Engineer: The target is a thioredoxin family protein from unclassified Pseudomonadota.
Target sequence: MSFSYSMPTVTLILYTRKDCHLCEDMHYQLQELQRDYRFEIDLRDVDAHPDWTSAYSDKVPLLLAGSDEICRYFLDLEALKEHVLS
Starting binder sequence: NPATEDDIEFFLAMVEAVERYEEDGDTSILKYLLDYFKRNPRKAMRRLRLGFRELVREAEELGDREAIRRLVRRRQAFYSALARVERRRRQ

Folding the sequences together gives this model.
């Protein structure tokens, strides 16, 4: 009830790697899109944890909403819009 | 880093790739560019960024704000198209 007039902001997980130009570009595009869409970015370095390295190292940049993959390598705006409110 | 004519040509190839895909469903240029991006991600991103930036600068000198909007839309359409082609290849 206390949230009946606002929705919680979705947090998207972005798995990245240092020295990854595709990762930097997707992160930059997401930051620009935050002007038009309400979401937060949980930026994660795949090399910070062995479990992430094992699961995701060949898939970065990888954008997730919970357990749902939105896109990898290149930003898919239409897929992103299906997960976020403007 | 300053843009070269090669960087501008790369961005225009990207625009052509999107146009062929949108008009005819032809993914041949997109597939080539996808392979180039995967093999040479640092170089491909630099070329795309520099080419985009130079074309925006040229549009700004002419006061052509609609050209800037078109460039932005084309780049986003390109990324979305690449994402879809890449996903299809994985399936």
């Amino acid at each position: 009830m206390s949230f009946s007039y606002s929705m919680p902001t979705v947090t998207l997980i972005l798995y990245t790697r240092k020295d990854c130009h595709l990762c930097e570009d997707m992160h930059y595009q997401l930051q620009e899109l935050q002007r038009d869409y309400r979401f937060e970015i949980d930026l994660r370095d795949v090399d910070a944890h062995p479990d992430w390295t094992s699961a995701y190292s060949d898939k970065v940049p990888l954008l997730l909403a919970g357990s749902d993959e939105i896109c990898r390598y290149f930003l898919d705006l239409e897929a992103l819009k299906e997960h976020v409110l403007s | 880093n300053p843009a070269t004519e090669d960087d501008i040509e790369f961005f225009l190839a990207m625009v052509e790739a999107v146009e062929r895909y949108e008009e005819d469903g032809d993914t041949s240029i997109l597939k080539y560019l996808l392979d180039y991006f995967k093999r040479n991600p640092r170089k491909a991103m630099r070329r795309l960024r520099l080419g985009f930036r130079e074309l925006v600068r040229e549009a700004e000198e002419l006061g052509d704000r609609e050209a800037i909007r078109r460039l932005v839309r084309r780049r986003q359409a390109f990324y979305s198209a690449l994402a879809r082609v890449e996903r299809r290849r994985r399936q």
Every structure and every binding outcome discussed here is computed, the outcomes coming from how a structure prediction model rates each mutant's interface, and nothing has been measured. Does changing Q76Y, L82Q and R84N together strengthen the binder's hold on the target?

Analyst: No, binding is predicted to get much weaker, so the starting design remains the best so far. All three residues are in binder helix 4. Q76 hydrogen-bonds to the backbone of the target's L75 and lies against its L77, L82 rests on the target's F74, and R84 only grazes D76 and E78. The mutant has no reliably predicted pose, so its new contacts can't be read. Putting polar glutamine against F74 may contribute, but the three changes can't be separated.

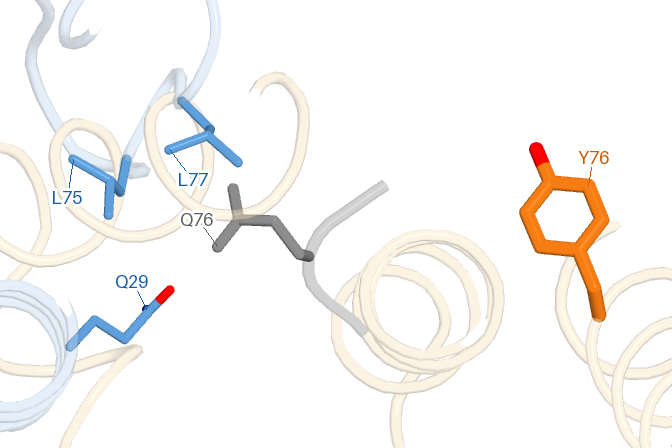
Close-up of Q76Y laid onto the earlier design's pose, with the old side chain in gray, the new one in orange and target residues Q29, L75 and L77 in blue. In every panel, a dashed line is a polar contact in that particular model; the text counts only contacts that most of the models share.

Engineer: Is binding preserved, improved or reduced following R42E, M45Q and Q76L?

Analyst: Reduced, and by a large margin in the prediction; none of the three is kept. In binder helix 3, R42 hydrogen-bonds to the target's H21 and leans on it, while M45 covers H21, L22 and D25. Q76, in helix 4, has the L75 and L77 contacts already described. The model can't settle on a binding pose for this mutant. One plausible factor is M45Q, which puts a polar side chain where a nonpolar one met L22, though the blame may be shared.

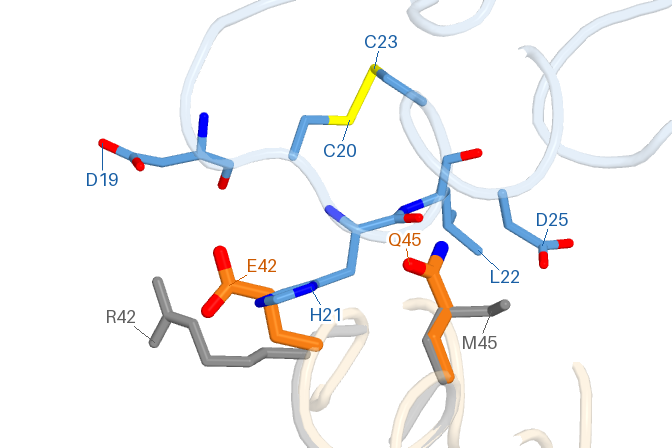
Close-up of M45Q and R42E laid onto the earlier design's pose, with target residues D19, C20, H21, L22, C23 and D25.

Engineer: If the binder carried Q76M, L82Y and R84L, would its binding get stronger?

Analyst: No, it would weaken greatly instead, according to the prediction, and the best design so far is unchanged. These are the helix 4 positions of the first mutant, now all given largely nonpolar or aromatic side chains. Again the pose is too uncertain to show what replaces the old contacts with L75, L77 and F74. R84L removes a positive charge near the target's acidic D76 and E78, which may hurt, but no single change can be held responsible.

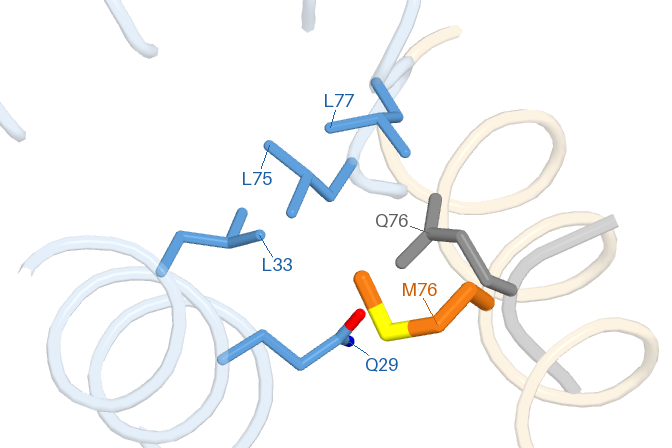
Close-up of Q76M laid onto the earlier design's pose, with target residues Q29, L33, L75 and L77.

Engineer: Does the pair K38E and Y79I strengthen binding?

Analyst: No, a large loss is predicted, and neither change is carried forward. K38, in binder helix 2, lies along the target's Y73. Y79, in helix 4, hydrogen-bonds to D25 and also covers Q29 and F74. Isoleucine can't make a side-chain hydrogen bond, so losing the D25 link is a likely part of the problem. The mutant's pose is unreliable, and K38E may matter too.

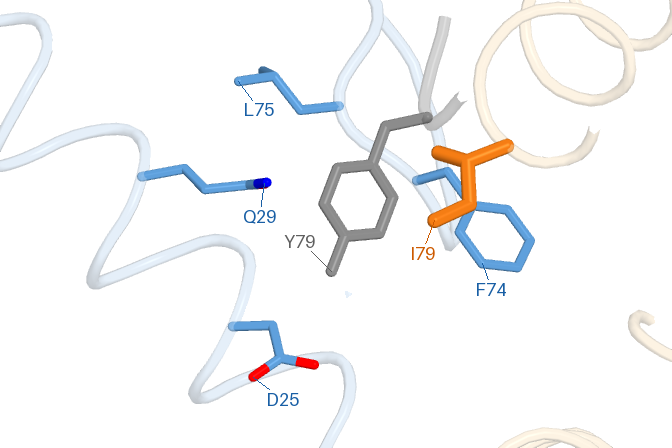
Close-up of Y79I, with target residues D25, Q29, F74 and L75.

Engineer: Is binding preserved, improved or reduced following R90K alone?

Analyst: Reduced, with a large predicted drop, so R90 stays. This arginine, late in helix 4, forms a salt bridge with the target's E69 and lies against R72, despite the like charges. Lysine keeps the positive charge, yet the model loses confidence in the pose. Charge alone therefore seems insufficient here; arginine's larger charged group may matter, but the contacts don't explain so big a fall.

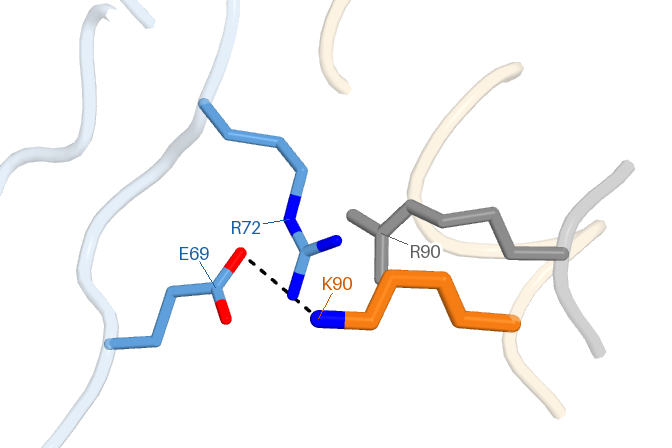
Close-up of R90K, with target residues E69 and R72.

Engineer: If the binder carried L34I, R42E and L82I, would its binding get stronger?

Analyst: No, the prediction is that it would become far weaker, and the best design so far stands. L34 in helix 2 and L82 in helix 4 both rest on the target's F74, and R42 contacts H21. With no dependable pose, the replacements' contacts are unknown. The isoleucines remain nonpolar, whereas R42E reverses a charge, which makes it a reasonable suspect but not a proven one.

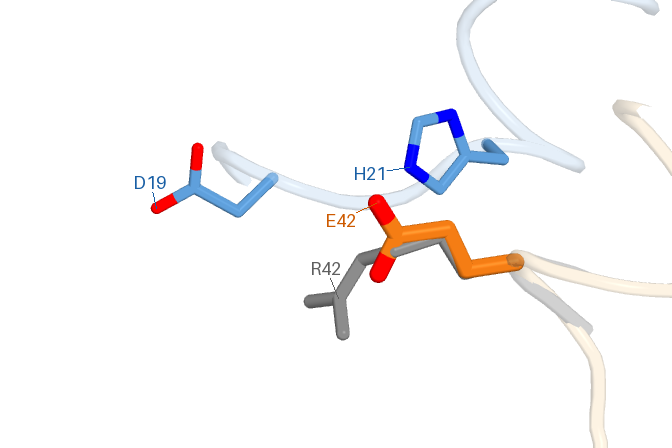
Close-up of R42E laid onto the earlier design's pose, with target residues D19 and H21.

Engineer: Does S80M strengthen binding?

Analyst: No, binding is predicted to get weaker, though without the collapse seen in the earlier mutants. S80, in helix 4, hydrogen-bonds to the backbone of the target's L77 and to E78. M80 loses both bonds and lies against D76 and E78 instead. The likely reason is that a nonpolar side chain can't replace those hydrogen bonds beside two acidic residues. S80 is retained.

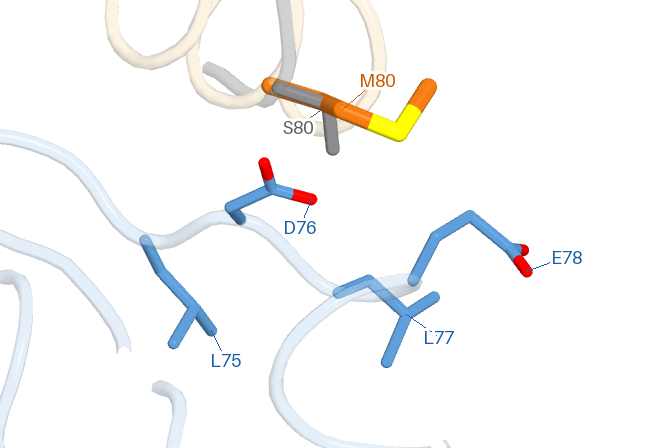
Close-up of S80M, with target residues L75, D76, L77 and E78.

Engineer: Is binding preserved, improved or reduced following A83Y?

Analyst: Reduced, by a large predicted amount, so the alanine stays. A83 is a small helix 4 residue that fits against the target's F74 and D76. With tyrosine there, the model no longer gives a trustworthy pose. As this is a single change, the loss belongs to it, and the probable cause is bulk: tyrosine is much larger than alanine.

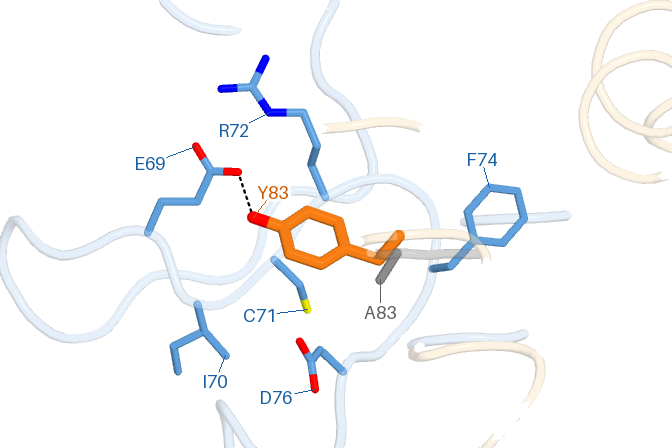
Close-up of A83Y, with target residues E69, I70, C71, R72, F74 and D76.

Engineer: If the binder carried F37L, P41L and M45Q, would its binding get stronger?

Analyst: No, it would be much weaker by this prediction, and all three are dropped. F37, in helix 2, meets the target's F74; P41 and M45, in helix 3, meet L22, with M45 also touching H21 and D25. The mutant's pose can't be trusted. F37L gives up an aromatic ring facing F74, and M45Q adds polarity near L22; either could contribute.

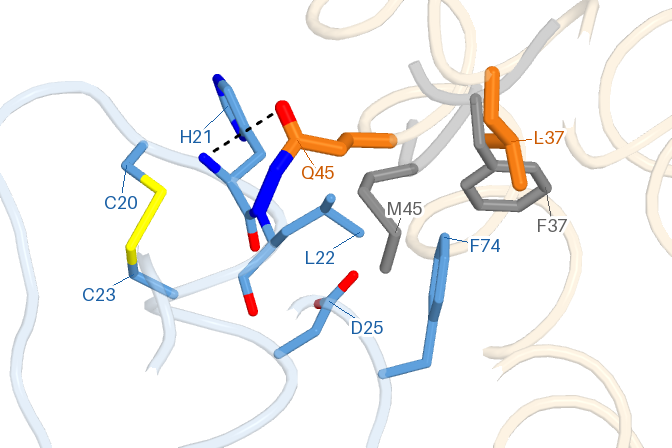
Close-up of M45Q and F37L, with target residues C20, H21, L22, C23, D25 and F74.

Engineer: Does L50R with R84K strengthen binding?

Analyst: No, binding is predicted to stay about the same, and the pair is not adopted. L50, in helix 3, has no lasting target contact before or after the change. In helix 4, K84 gains a salt bridge with the target's D76, where R84 had only a marginal contact. Meanwhile, R42 loses its hydrogen bond to H21. That gain and loss may offset each other.

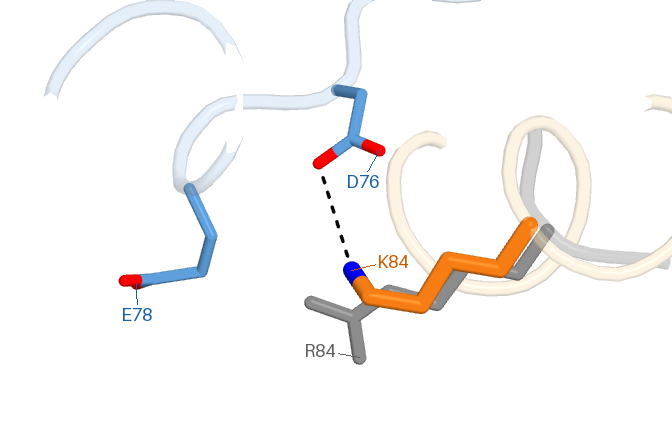
Close-up of R84K, with target residues D76 and E78.

Engineer: Is binding preserved, improved or reduced following F37W, M45V and A83M?

Analyst: Reduced, and the predicted loss is large; the best design so far still has F37, M45 and A83. These residues contact the target's F74, the H21, L22 and D25 patch, and F74 with D76, respectively. The new pose is unreliable. A83M enlarges a position where tyrosine already failed alone, so crowding is a fair suspicion, but this mutant doesn't isolate it.

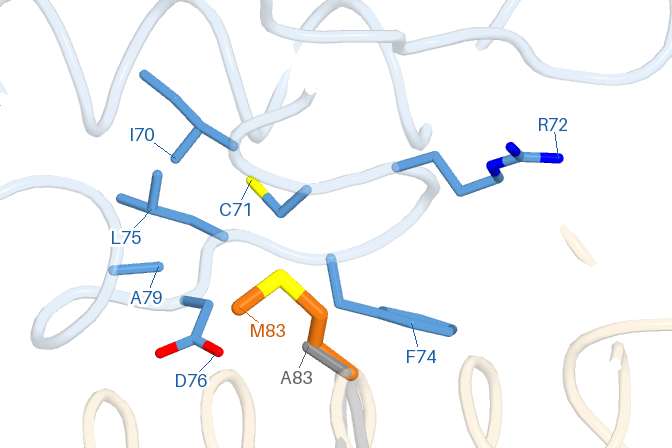
Close-up of A83M laid onto the earlier design's pose, with target residues I70, C71, R72, F74, L75, D76 and A79.

Engineer: If the binder carried P41M and R87K, would its binding get stronger?

Analyst: No, it would stay about the same in the prediction, so neither change is taken up. M41 still covers the target's L22, as P41 did. In helix 4, R87 hydrogen-bonds to the backbone of I70 and forms a salt bridge with D76, but K87 holds no steady contact. The contacts don't explain why losing those links costs so little.

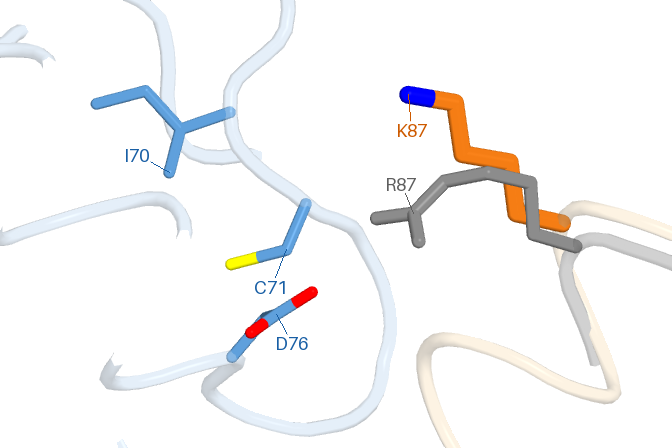
Close-up of R87K, with target residues I70, C71 and D76.

Engineer: Does K38Y alone strengthen binding?

Analyst: No, it is predicted to weaken binding, and K38 remains. The lysine lies along the target's Y73, whereas Y38 makes no lasting contact with the target. Losing that contact probably accounts for some of the decline. An aromatic residue near an aromatic target side chain is evidently no guarantee of a productive pairing.

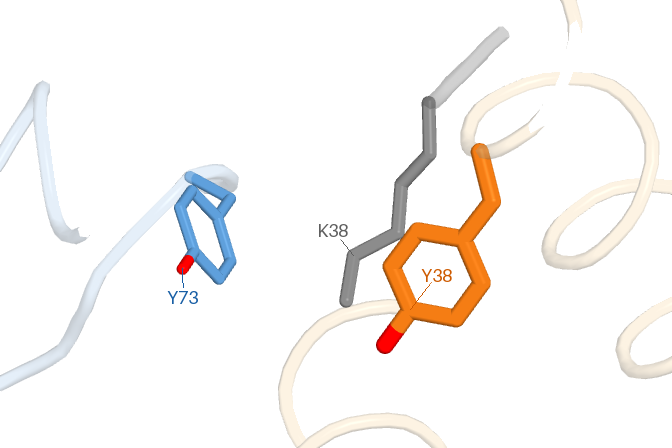
Close-up of K38Y, with target residue Y73.

Engineer: Is binding preserved, improved or reduced following M45V alone?

Analyst: Improved, with a large predicted gain, so V45 is carried forward in the new best design so far. V45 still touches the target's H21, L22 and D25. Elsewhere, R42 loses its hydrogen bond to H21 and R87 loses its bond to the backbone of I70, so the contact list doesn't explain the gain. A smaller nonpolar side chain may simply fit better. Also, M45V alone can't account for the failure alongside F37W and A83M.

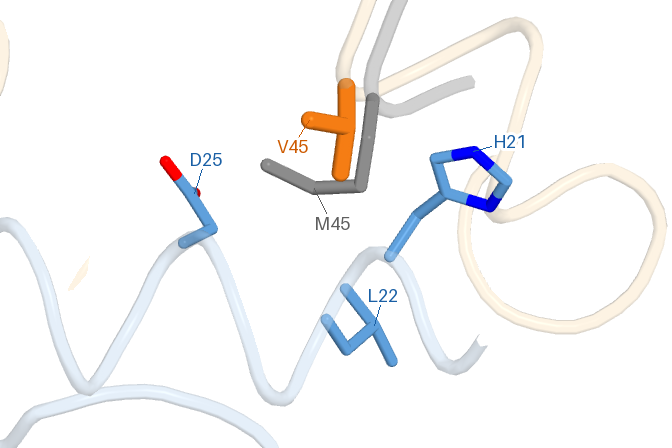
Close-up of M45V, with target residues H21, L22 and D25.

Engineer: With V45 in place, if the binder carried L34Y and R42K, would its binding get stronger?

Analyst: Yes, it would get stronger by prediction, and both changes join V45 in the best design so far. Y34 stays against the target's F74, and K42 stays against H21. Around them, K38 now reaches F74, E86 touches R72, and R87 regains its hydrogen bond to the backbone of I70. Tyrosine offers F74 an aromatic partner, which may help, but the pair's gain can't be divided.

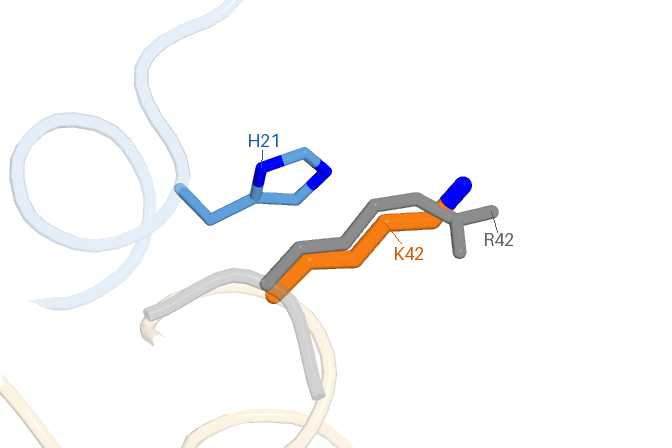
Close-up of R42K, with target residue H21.

Engineer: Does adding K38M and Q76H strengthen binding?

Analyst: No, binding is predicted to hold about level, so this pair is left out. M38 touches both Y73 and F74 of the target, where K38 touched only F74. H76 reaches L33 as well as L77, and V45 gains contact with L22. These extra contacts bring no clear predicted benefit, and the contacts don't show why.

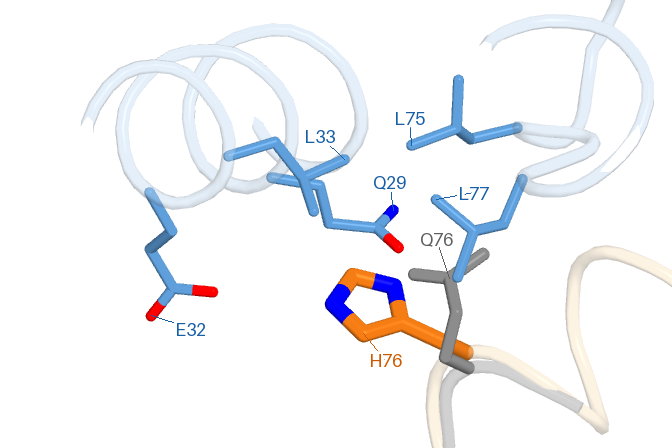
Close-up of Q76H, with target residues Q29, E32, L33, L75 and L77.

Engineer: Is binding preserved, improved or reduced following K38M, R74Q and R75K?

Analyst: Improved in the prediction, and all three changes are carried forward. M38 again covers the target's Y73 and F74, a sensible role for a nonpolar side chain. Positions 74 and 75, in helix 4, have no steady target contact before or after. E86 gains a salt bridge with R72, though it also sits near like-charged E69. Which change drives the improvement remains unresolved.

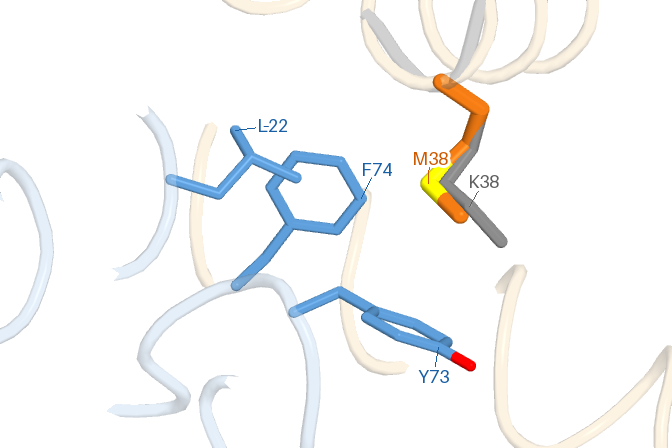
Close-up of K38M, with target residues L22, Y73 and F74.

Engineer: If this design carried Y79K, would its binding get stronger?

Analyst: No, it would weaken severely, the model predicts, and Y79 stays. The tyrosine hydrogen-bonds to the target's D25 and covers Q29 and F74. Lysine could in principle attract acidic D25, but it has no aromatic ring to set against F74, a likely reason for the loss. The mutant's pose is not dependable.

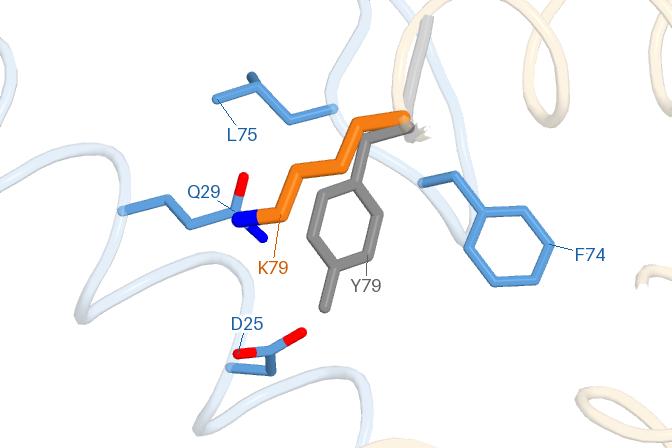
Close-up of Y79K laid onto the earlier design's pose, with target residues D25, Q29, F74 and L75.

Engineer: Which design is best overall, and how does it differ from the start?

Analyst: The best is the one carrying L34Y, K38M, R42K, M45V, R74Q and R75K, with a large predicted gain over the start and a confidently predicted interface.
Final binder sequence: NPATEDDIEFFLAMVEAVERYEEDGDTSILKYLYDYFMRNPKKAVRRLRLGFRELVREAEELGDREAIRRLVRQKQAFYSALARVERRRRQ

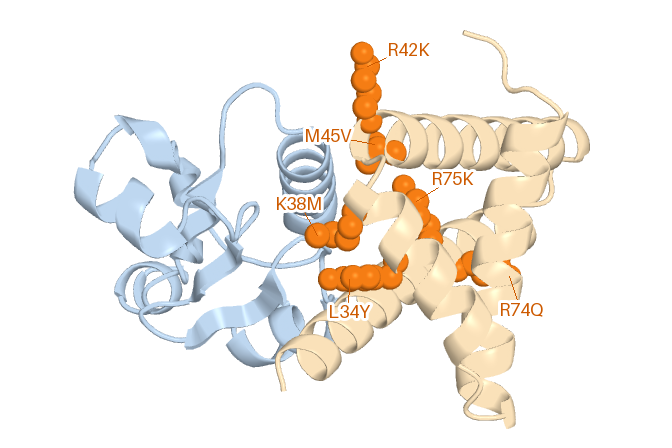
The whole final complex, with the target in pale blue, the binder in pale orange and the side chains that differ from the start as orange spheres.

Engineer: What does this target want from a binder?

Analyst: The predictions favor a nonpolar, partly aromatic surface around the target's F74, built from binder positions 34, 37, 38, 79, 82 and 83. Y79 looks essential: it pairs an aromatic ring with a hydrogen bond to D25, and lysine alone ruins the prediction. Position 83 should stay small, since tyrosine alone fails. Y34 and M38 belong to winning combinations, so their individual value is uncertain; tyrosine at 38 is unfavorable. F37 and L82 are best kept, although their replacements were tried only in groups.

Near H21, L22 and D25, a compact nonpolar residue at 45 is favored, with valine clearly supported. Position 42 appears to suit a positive charge; glutamate appears only in failing groups. At the other end, R90 should remain arginine beside E69, and S80 should keep its small, polar side chain near L77 and E78. Q76 is a cautious keep, as no combination changing it improves the prediction. Positions 41, 84 and 87 look more tolerant, at least of P41M with R87K, and of R84K with L50R.

Above all, avoid bulk at 83, loss of the tyrosine at 79, and treating lysine as equal to arginine at 90. A longer contact list is also a poor guide by itself: M45V loses hydrogen bonds elsewhere and still brings a large predicted gain.